The target is a transcriptional antiterminator from Thermoanaerobacter, possibly just one domain of it.

Target sequence: MYRVIKVLNNNVCMAKDDKNVECIVVGKGIGFGKRPGDIIEEDKLEKIFYVQEDVNKIKFSELMEKIRGDVIGIAEEIIAMAERIKSKKLNEHIHIALADHIAFAIERINMGIEIKTLLI

Starting minibinder: PNLFFNLVAYVFYLLTNDEGAEEAAESGDEEAFEELAAKDEDDKELYEGIREKIERLFRRIRRQ

Here is the predicted structure of the unmutated complex.
């Protein structure tokens, strides 16, 4: 049984398991209509990720504070898809690096749009 | 244009460690990158999935 801590997007949540261990759950529609405290519908569960290393737990917590949940959610969807397609686990640091890079790229795109608008 | 493609290509590079993908992303040569990804059915599926998900994110952000 998994209890929602935070909905990142319609397909990704941060949750706690029965042992109160934080994890990320991925599945089509798994976060839709959910709020903190709600129970995850396990028939929608496609992938679970647990942060193993203590240093990465701290980094991921910091990521959650500075980056939009929907950005982190997309990063987790991409990682889950890649692991399924390649049939292998990716290095744990990718969960930090990918979200960080996507967020940075979005910021650059937003700045580019603003500059173009001002010049026109 | 190039910024969206550059992000998609770099995400693909991060997941595959393919140095050719990194070079294509830096040069902005989308056709060369798509040919690179198309060499393997798994890589093609990965590229298309990455593109779709990032597009979905961008549409959501633009609507907000």
């Amino acid at each position: 049984m998994y209890r929602v801590i935070k909905v990142l997007n319609n397909n990704v949540c941060m949750a706690k398991d029965d042992k109160n261990v934080e994890c990320i759950v991925v599945g089509k529609g798994i976060g839709f209509g959910k709020r903190p405290g709600d129970i995850i519908e396990e028939d929608k569960l496609e992938k679970i990720f647990y942060v193993q290393e203590d240093v990465n737990k701290i980094k991921f917590s910091e990521l959650m504070e500075k980056i939009r949940g929907d950005v982190i959610g997309i990063a987790e969807e991409i990682i889950a898809m890649a692991e399924r397609i390649k049939s292998k686990k990716l290095n744990e640091h990718i969960h930090i690096a990918l979200a960080d890079h996507i967020a940075f790229a979005i910021e650059r795109i937003n700045m580019g749009i603003e500059i173009k608008t001002l010049l026109i | 244009p190039n910024l969206f493609f550059n992000l998609v290509a770099y995400v693909f590079y991060l997941l595959t460690n393919d140095e050719g993908a990194e070079e294509a992303a830096e040069s902005g040569d989308e056709e060369a990158f798509e040919e690179l990804a198309a060499k393997d059915e798994d890589d093609k599926e990965l590229y298309e999935g990455i593109r779709e998900k990032i597009e979905r994110l961008f549409r959501r952000i633009r609507r907000q």

All structures and outcomes here are computed predictions, and none has been tested experimentally.

Let's begin with L7→F and K53→D in the binder, which together are predicted to hurt binding. K53, on helix 4, lies across target I74, E77, I78 and M81 and forms a salt bridge with E77. Aspartate reaches only I78 and brings a negative charge near that glutamate. On helix 1, F7 keeps the leucine's contacts with target I102 and A105 and adds H101. Losing the lysine seems the likelier cause, though the two changes are not separated. The starting sequence remains the working design.

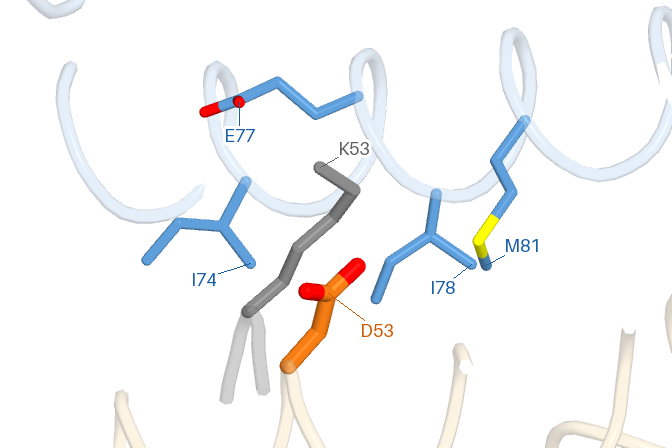
K53→D beside target I74, E77, I78 and M81, with the old side chain gray, the new one orange and the target's residues blue. Only one of the repeated predictions is pictured each time, with dashes for its possible hydrogen bonds; a bond that most other predictions lack is treated as absent in the text.

With Y10→E and R60→S introduced, predicted affinity holds steady. Glutamate rests against target H101 as the tyrosine does, while serine gives up the arginine's salt bridge to target D70. Neither the ring nor that charge pair looks essential, but with no gain, the variant is set aside.

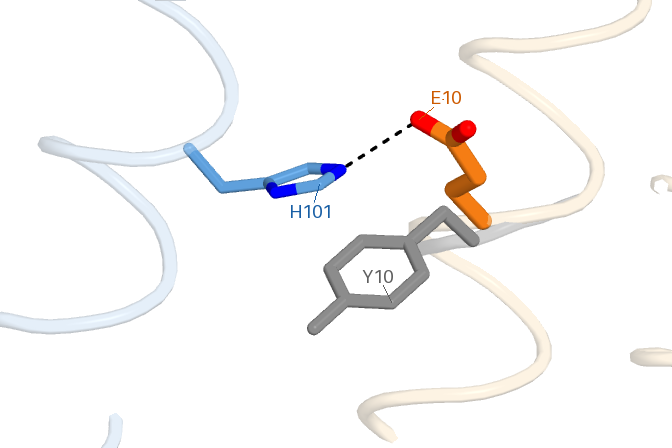
Y10→E beside target H101.

What happens with I54→L and F58→R is that computed binding stays put. Binder I54 only grazes target I78, whereas leucine settles against both I78 and I102. Arginine, however, loses nearly all of the phenylalanine's packing on target I106 and I109. A hydrophobic gain may be cancelling a hydrophobic loss, and neither substitution is kept.

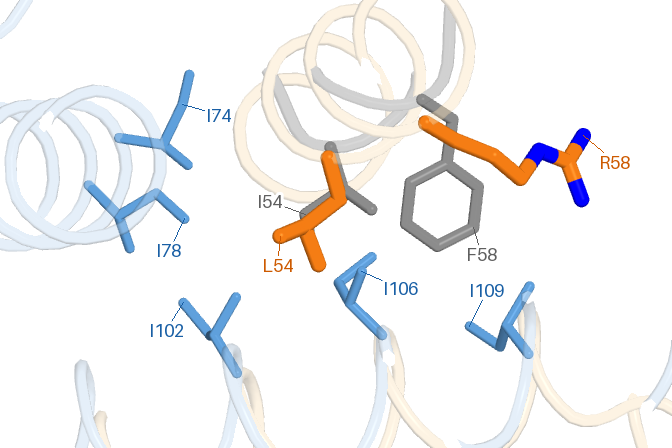
I54→L and F58→R with target I74, I78, I102, I106 and I109.

Take V11→T, L14→M and I61→V, which leave predicted binding about the same. L14, on helix 1, merely brushes target I94 and L98, while the longer methionine spreads over I94, A97, L98 and H101. Threonine keeps the contacts with target I78 and L98 but puts a hydroxyl among hydrocarbons, and V61 still meets target I106 with a smaller side chain. These could offset any benefit from methionine. The working design is unchanged.

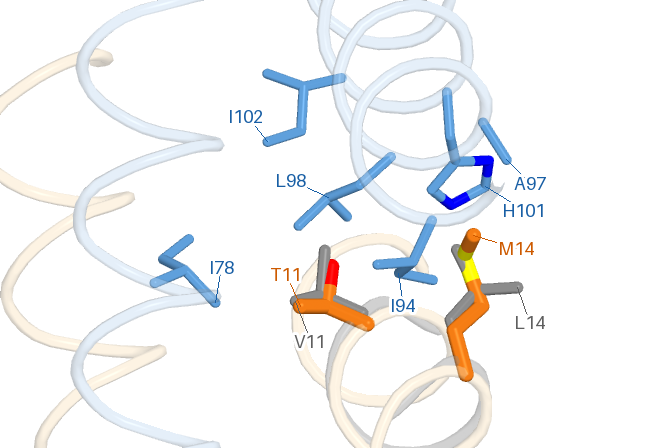
L14→M and V11→T with target I78, I94, A97, L98, H101 and I102.

With F4→E and L15→I in place, modelled affinity hardly moves. Binder F4 has only a glancing contact with target I109, so little is lost when glutamate makes none. Isoleucine at 15 preserves the packing on target A82 and adds L90, a conservative exchange in a nonpolar spot. Neither is carried forward.

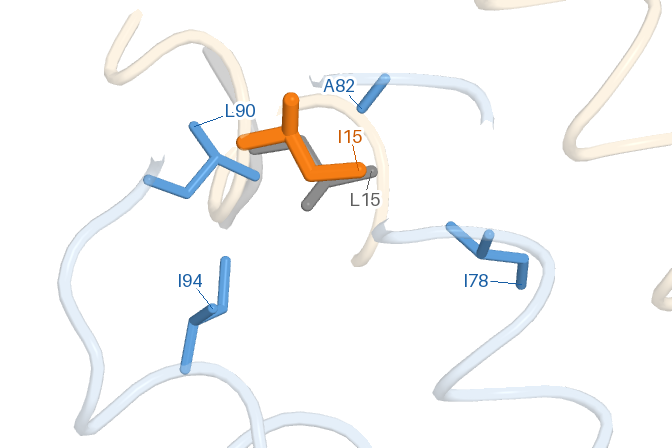
L15→I with target I78, A82, L90 and I94.

Under D42→Q, R56→G and L57→F, binding is predicted to stay where it is. Glutamine keeps the contact with target I85, hydrogen bonds to its backbone and also reaches K86. Glycine removes the R56 salt bridge to target E77, and phenylalanine covers the same target residues as L57, namely D70, V71, I74 and I106. Position 57 apparently has room for a ring, but the variant is not adopted.

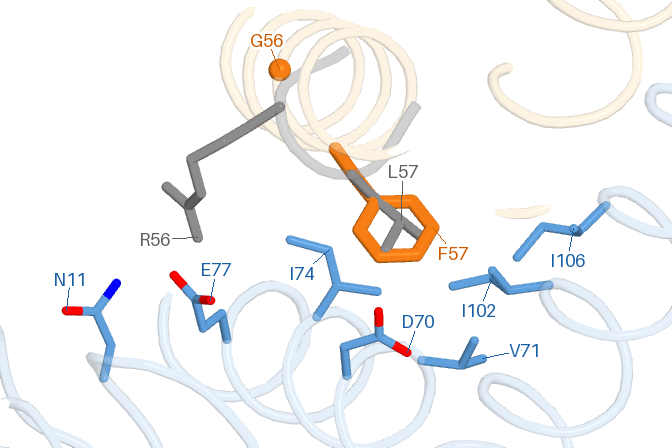
L57→F and R56→G with target N11, D70, V71, I74, E77, I102 and I106.

Now consider L15→V, K53→R and I54→V, which make no real difference to predicted binding. Valine at 15 touches target L90 as well as A82, and valine at 54 loses an already marginal contact with target I78. Arginine does most of what K53 does, lying on target I74, I78 and M81 and pairing with E77. A long, positively charged side chain seems to suit this site. The working design stays.

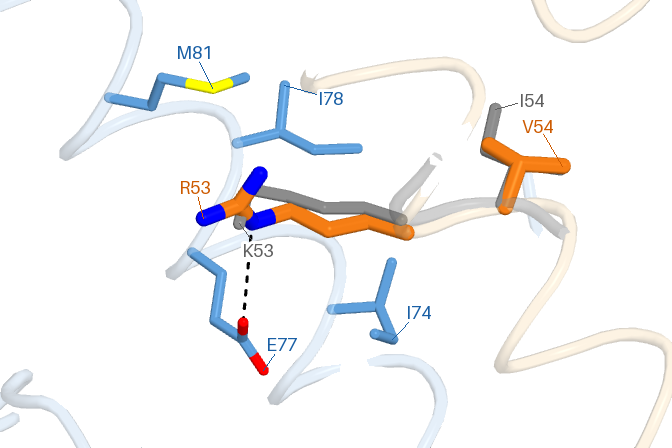
K53→R and I54→V with target I74, E77, I78 and M81.

With Y10→F and D43→N introduced, computed affinity is essentially level. Phenylalanine sits on target H101 just as tyrosine does, so the hydroxyl appears dispensable. Asparagine loses the D43 salt bridge to target K86 at no evident cost, perhaps because water competes for such charges. Neither is retained.

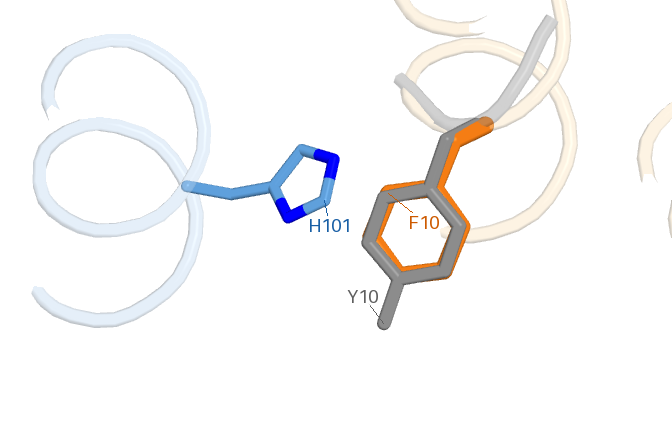
Y10→F beside target H101.

What happens with L7→Y, Y10→F and E45→S is that predicted binding goes down. Tyrosine at 7 keeps target A105, adds H101 and hydrogen bonds to R108, but leaves hydrophobic I102. Serine loses the E45 salt bridge to target R84 and most of its contact with I85. F10 still meets target H101 and was tolerated before, so suspicion falls on the other two. Both variants with a ring at 7 also lose the contacts of binder R56 with target E77 and binder L57 with target V71, suggesting that the bulk shifts helix 4. The variant is dropped.

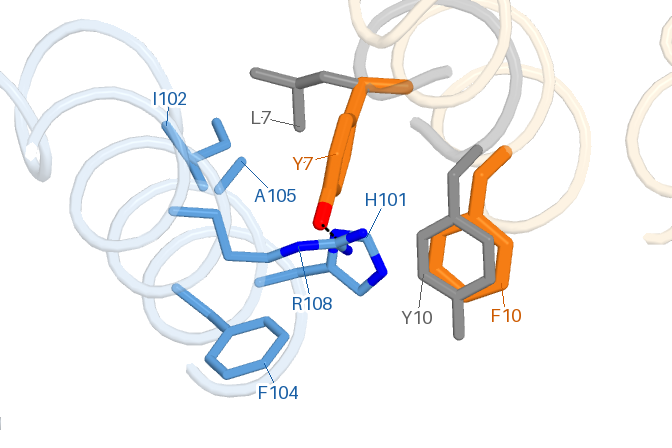
L7→Y and Y10→F with target H101, I102, F104, A105 and R108.

Let's talk about L15→E and L46→V, which are predicted to hurt binding badly. Glutamate keeps target A82, adds L90 and makes a backbone hydrogen bond to K88, but places a charge where isoleucine and valine were tolerated. V46 retains the leucine's contacts with target A82 and I85 and adds K86, while neighbouring binder E45 loses its salt bridge to target R84. The cost of partly burying a carboxylate is a plausible explanation, although the shorter valine may contribute. Neither is kept.

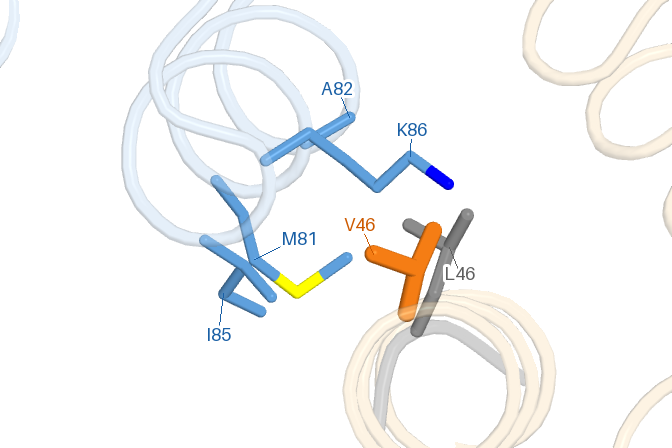
L46→V with target M81, A82, I85 and K86.

With L46→I and I61→Y, predicted affinity holds. Isoleucine touches target A82, I85 and K86, as valine did, so a branched side chain at 46 need not be harmful. Tyrosine keeps target I106 and both packs against and hydrogen bonds to R68, while binder K53 loses its salt bridge to target E77. With no net benefit, the starting sequence is still the working design.

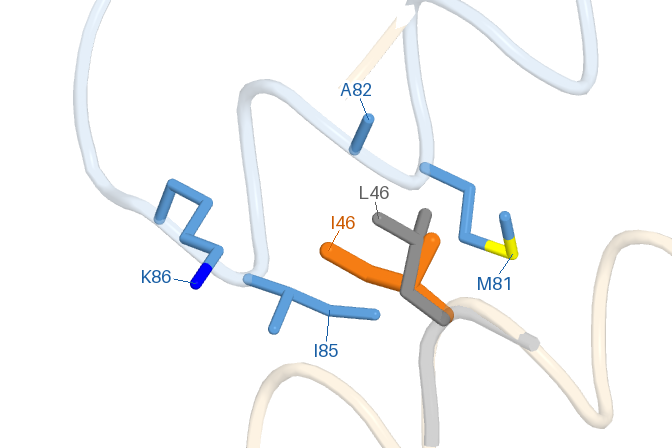
L46→I with target M81, A82, I85 and K86.

What happens with L14→M and R60→I is that computed binding goes up. Methionine again turns a glancing contact into coverage of target I94, A97, L98 and H101, a largely nonpolar patch suited to a flexible hydrophobic chain. Isoleucine at 60 trades the salt bridge with target D70 for simple packing against it. Methionine is the more obvious contributor, but it brought no net gain with its earlier partners, so the credit belongs to the pair. This becomes the working design.

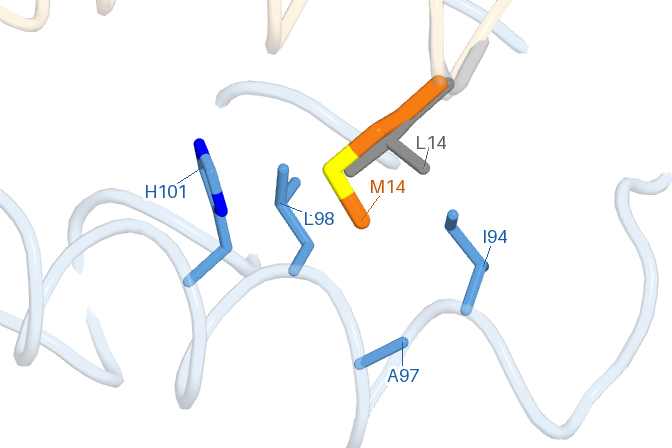
L14→M with target I94, A97, L98 and H101.

Consider K53→N and L57→H, which weaken predicted binding. Asparagine, like aspartate earlier, reaches only target I78, leaving I74, E77 and M81. Histidine keeps target I74 and hydrogen bonds to E77, but lets go of D70, V71 and I106, and binder I61 also slips off I106. One hydrogen bond seems poor compensation for so much lost packing, and both substitutions are discarded.

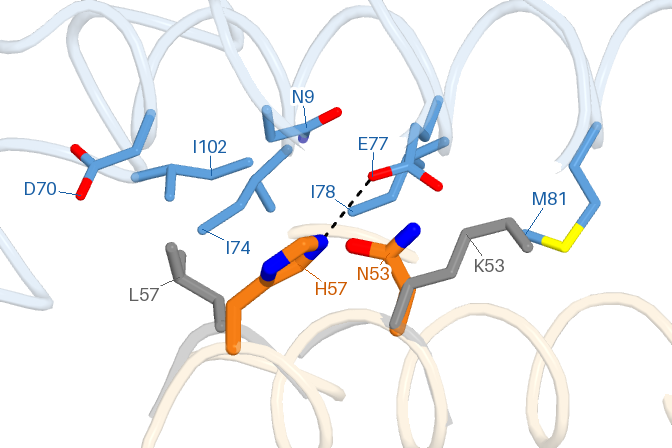
L57→H and K53→N with target N9, D70, I74, E77, I78, M81 and I102.

With P1→K and M14→Q introduced, modelled affinity falls. The binder's first residue makes no lasting contact in either form, which points to position 14. Glutamine is about as long as methionine, yet it only skims target I94 and leaves A97, L98 and H101. The patch appears to need hydrophobicity as well as reach. The working design keeps P1 and M14.

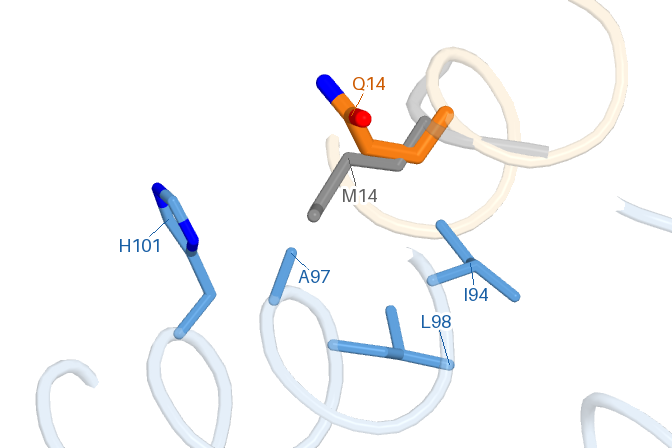
M14→Q with target I94, A97, L98 and H101.

Under N6→Q and F58→M, binding is predicted to rise. Neither residue at binder position 6 engages the target. In the working design F58 touches only target I109, whereas methionine reaches I106 too, although binder I61 loses its own contact there. A flexible nonpolar chain may fit these isoleucines better than a rigid ring or the arginine tried earlier, but the change in contacts is small and Q6 could help indirectly. Both join the working design.

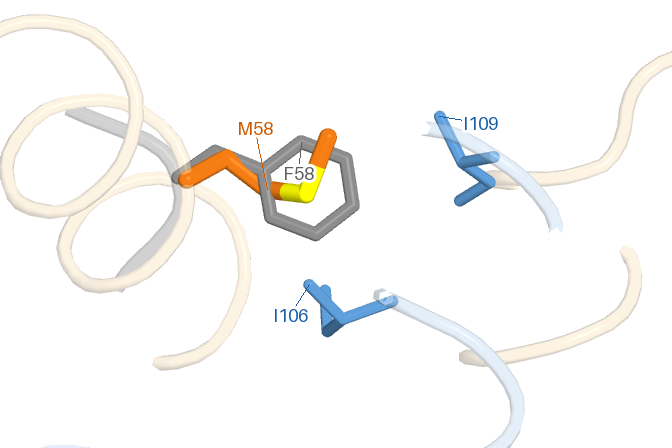
F58→M with target I106 and I109.

Let's turn to L3→F and K53→W, which are predicted to damage binding severely. Phenylalanine adds target A105 to the leucine's contact with I109. Tryptophan covers the same target residues as lysine, I74, E77, I78 and M81, but cannot form the salt bridge. Meanwhile binder L7 and V11 both lose target I102, and binder L57 loses D70. The two rings may prop the binder away from the surface, and neither is kept.

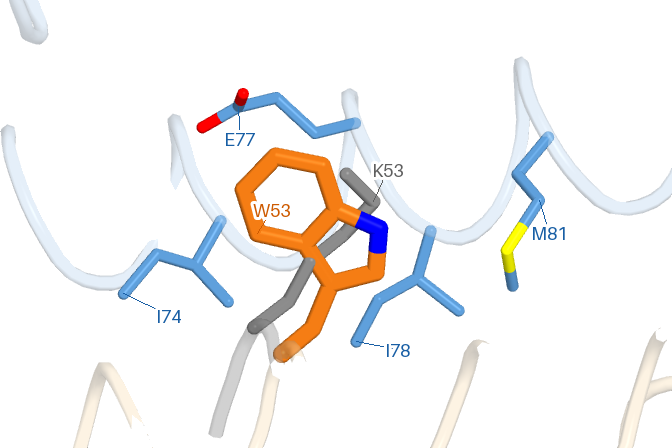
K53→W with target I74, E77, I78 and M81.

With L7→M, E22→L and I54→L introduced, predicted affinity rises. Methionine at 7 keeps target A105 and exchanges I102 and I106 for I109. Leucine at 54 again packs on target I78 and I102, where isoleucine barely reaches I78, and binder I61 regains target I106. Position 22, on helix 2, makes no stable contact either way. L54 may be covering the spot that position 7 vacates, though no single substitution can be credited. All three are carried forward.

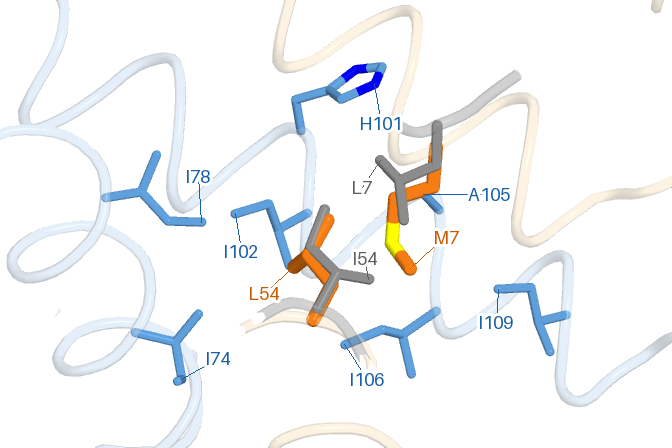
L7→M and I54→L with target I74, I78, H101, I102, A105, I106 and I109.

That variant is the best overall, carrying N6→Q, L7→M, L14→M, E22→L, I54→L, F58→M and R60→I. It is predicted to bind far better than the starting design, with a confidently modelled interface.

Final minibinder: PNLFFQMVAYVFYMLTNDEGALEAAESGDEEAFEELAAKDEDDKELYEGIREKLERLMRIIRRQ

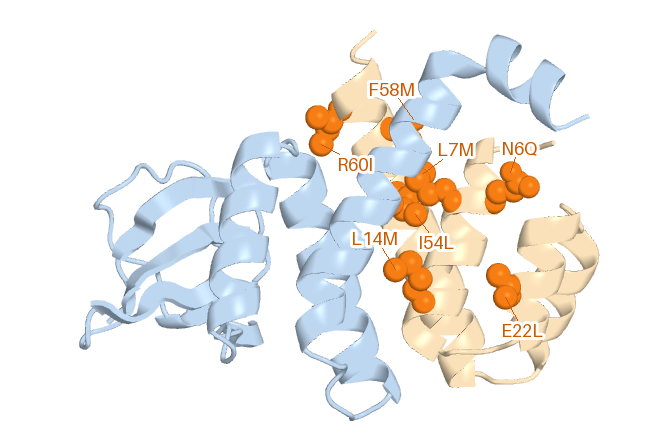
The whole final complex, with the target pale blue, the binder pale orange and the side chains that differ from the start as orange spheres.

For this target, the predictions favor nonpolar, mostly aliphatic side chains on binder helices 1 and 4. On helix 1, that means L3 and M7 near target I109, V11 on L98 and I102, methionine at 14 across I94, A97, L98 and H101, and a small or medium hydrophobe at 15 against A82. On helix 4, it means leucine or isoleucine at 46 on target A82 and I85, leucine at 54 against I78 and I102, leucine or phenylalanine at 57 on V71, I74 and I106, and methionine at 58 near I109.

Position 53 is best served by lysine or arginine, which can lie across target I78 and M81 while pairing with E77. Binder position 10 is permissive, and the salt bridges from 43, 56 and 60 look expendable. Though the evidence comes from combined substitutions, the predictions argue against short polar residues or tryptophan at 53, polar or charged residues at 14, 15 and 57, and aromatic rings at 3 and 7.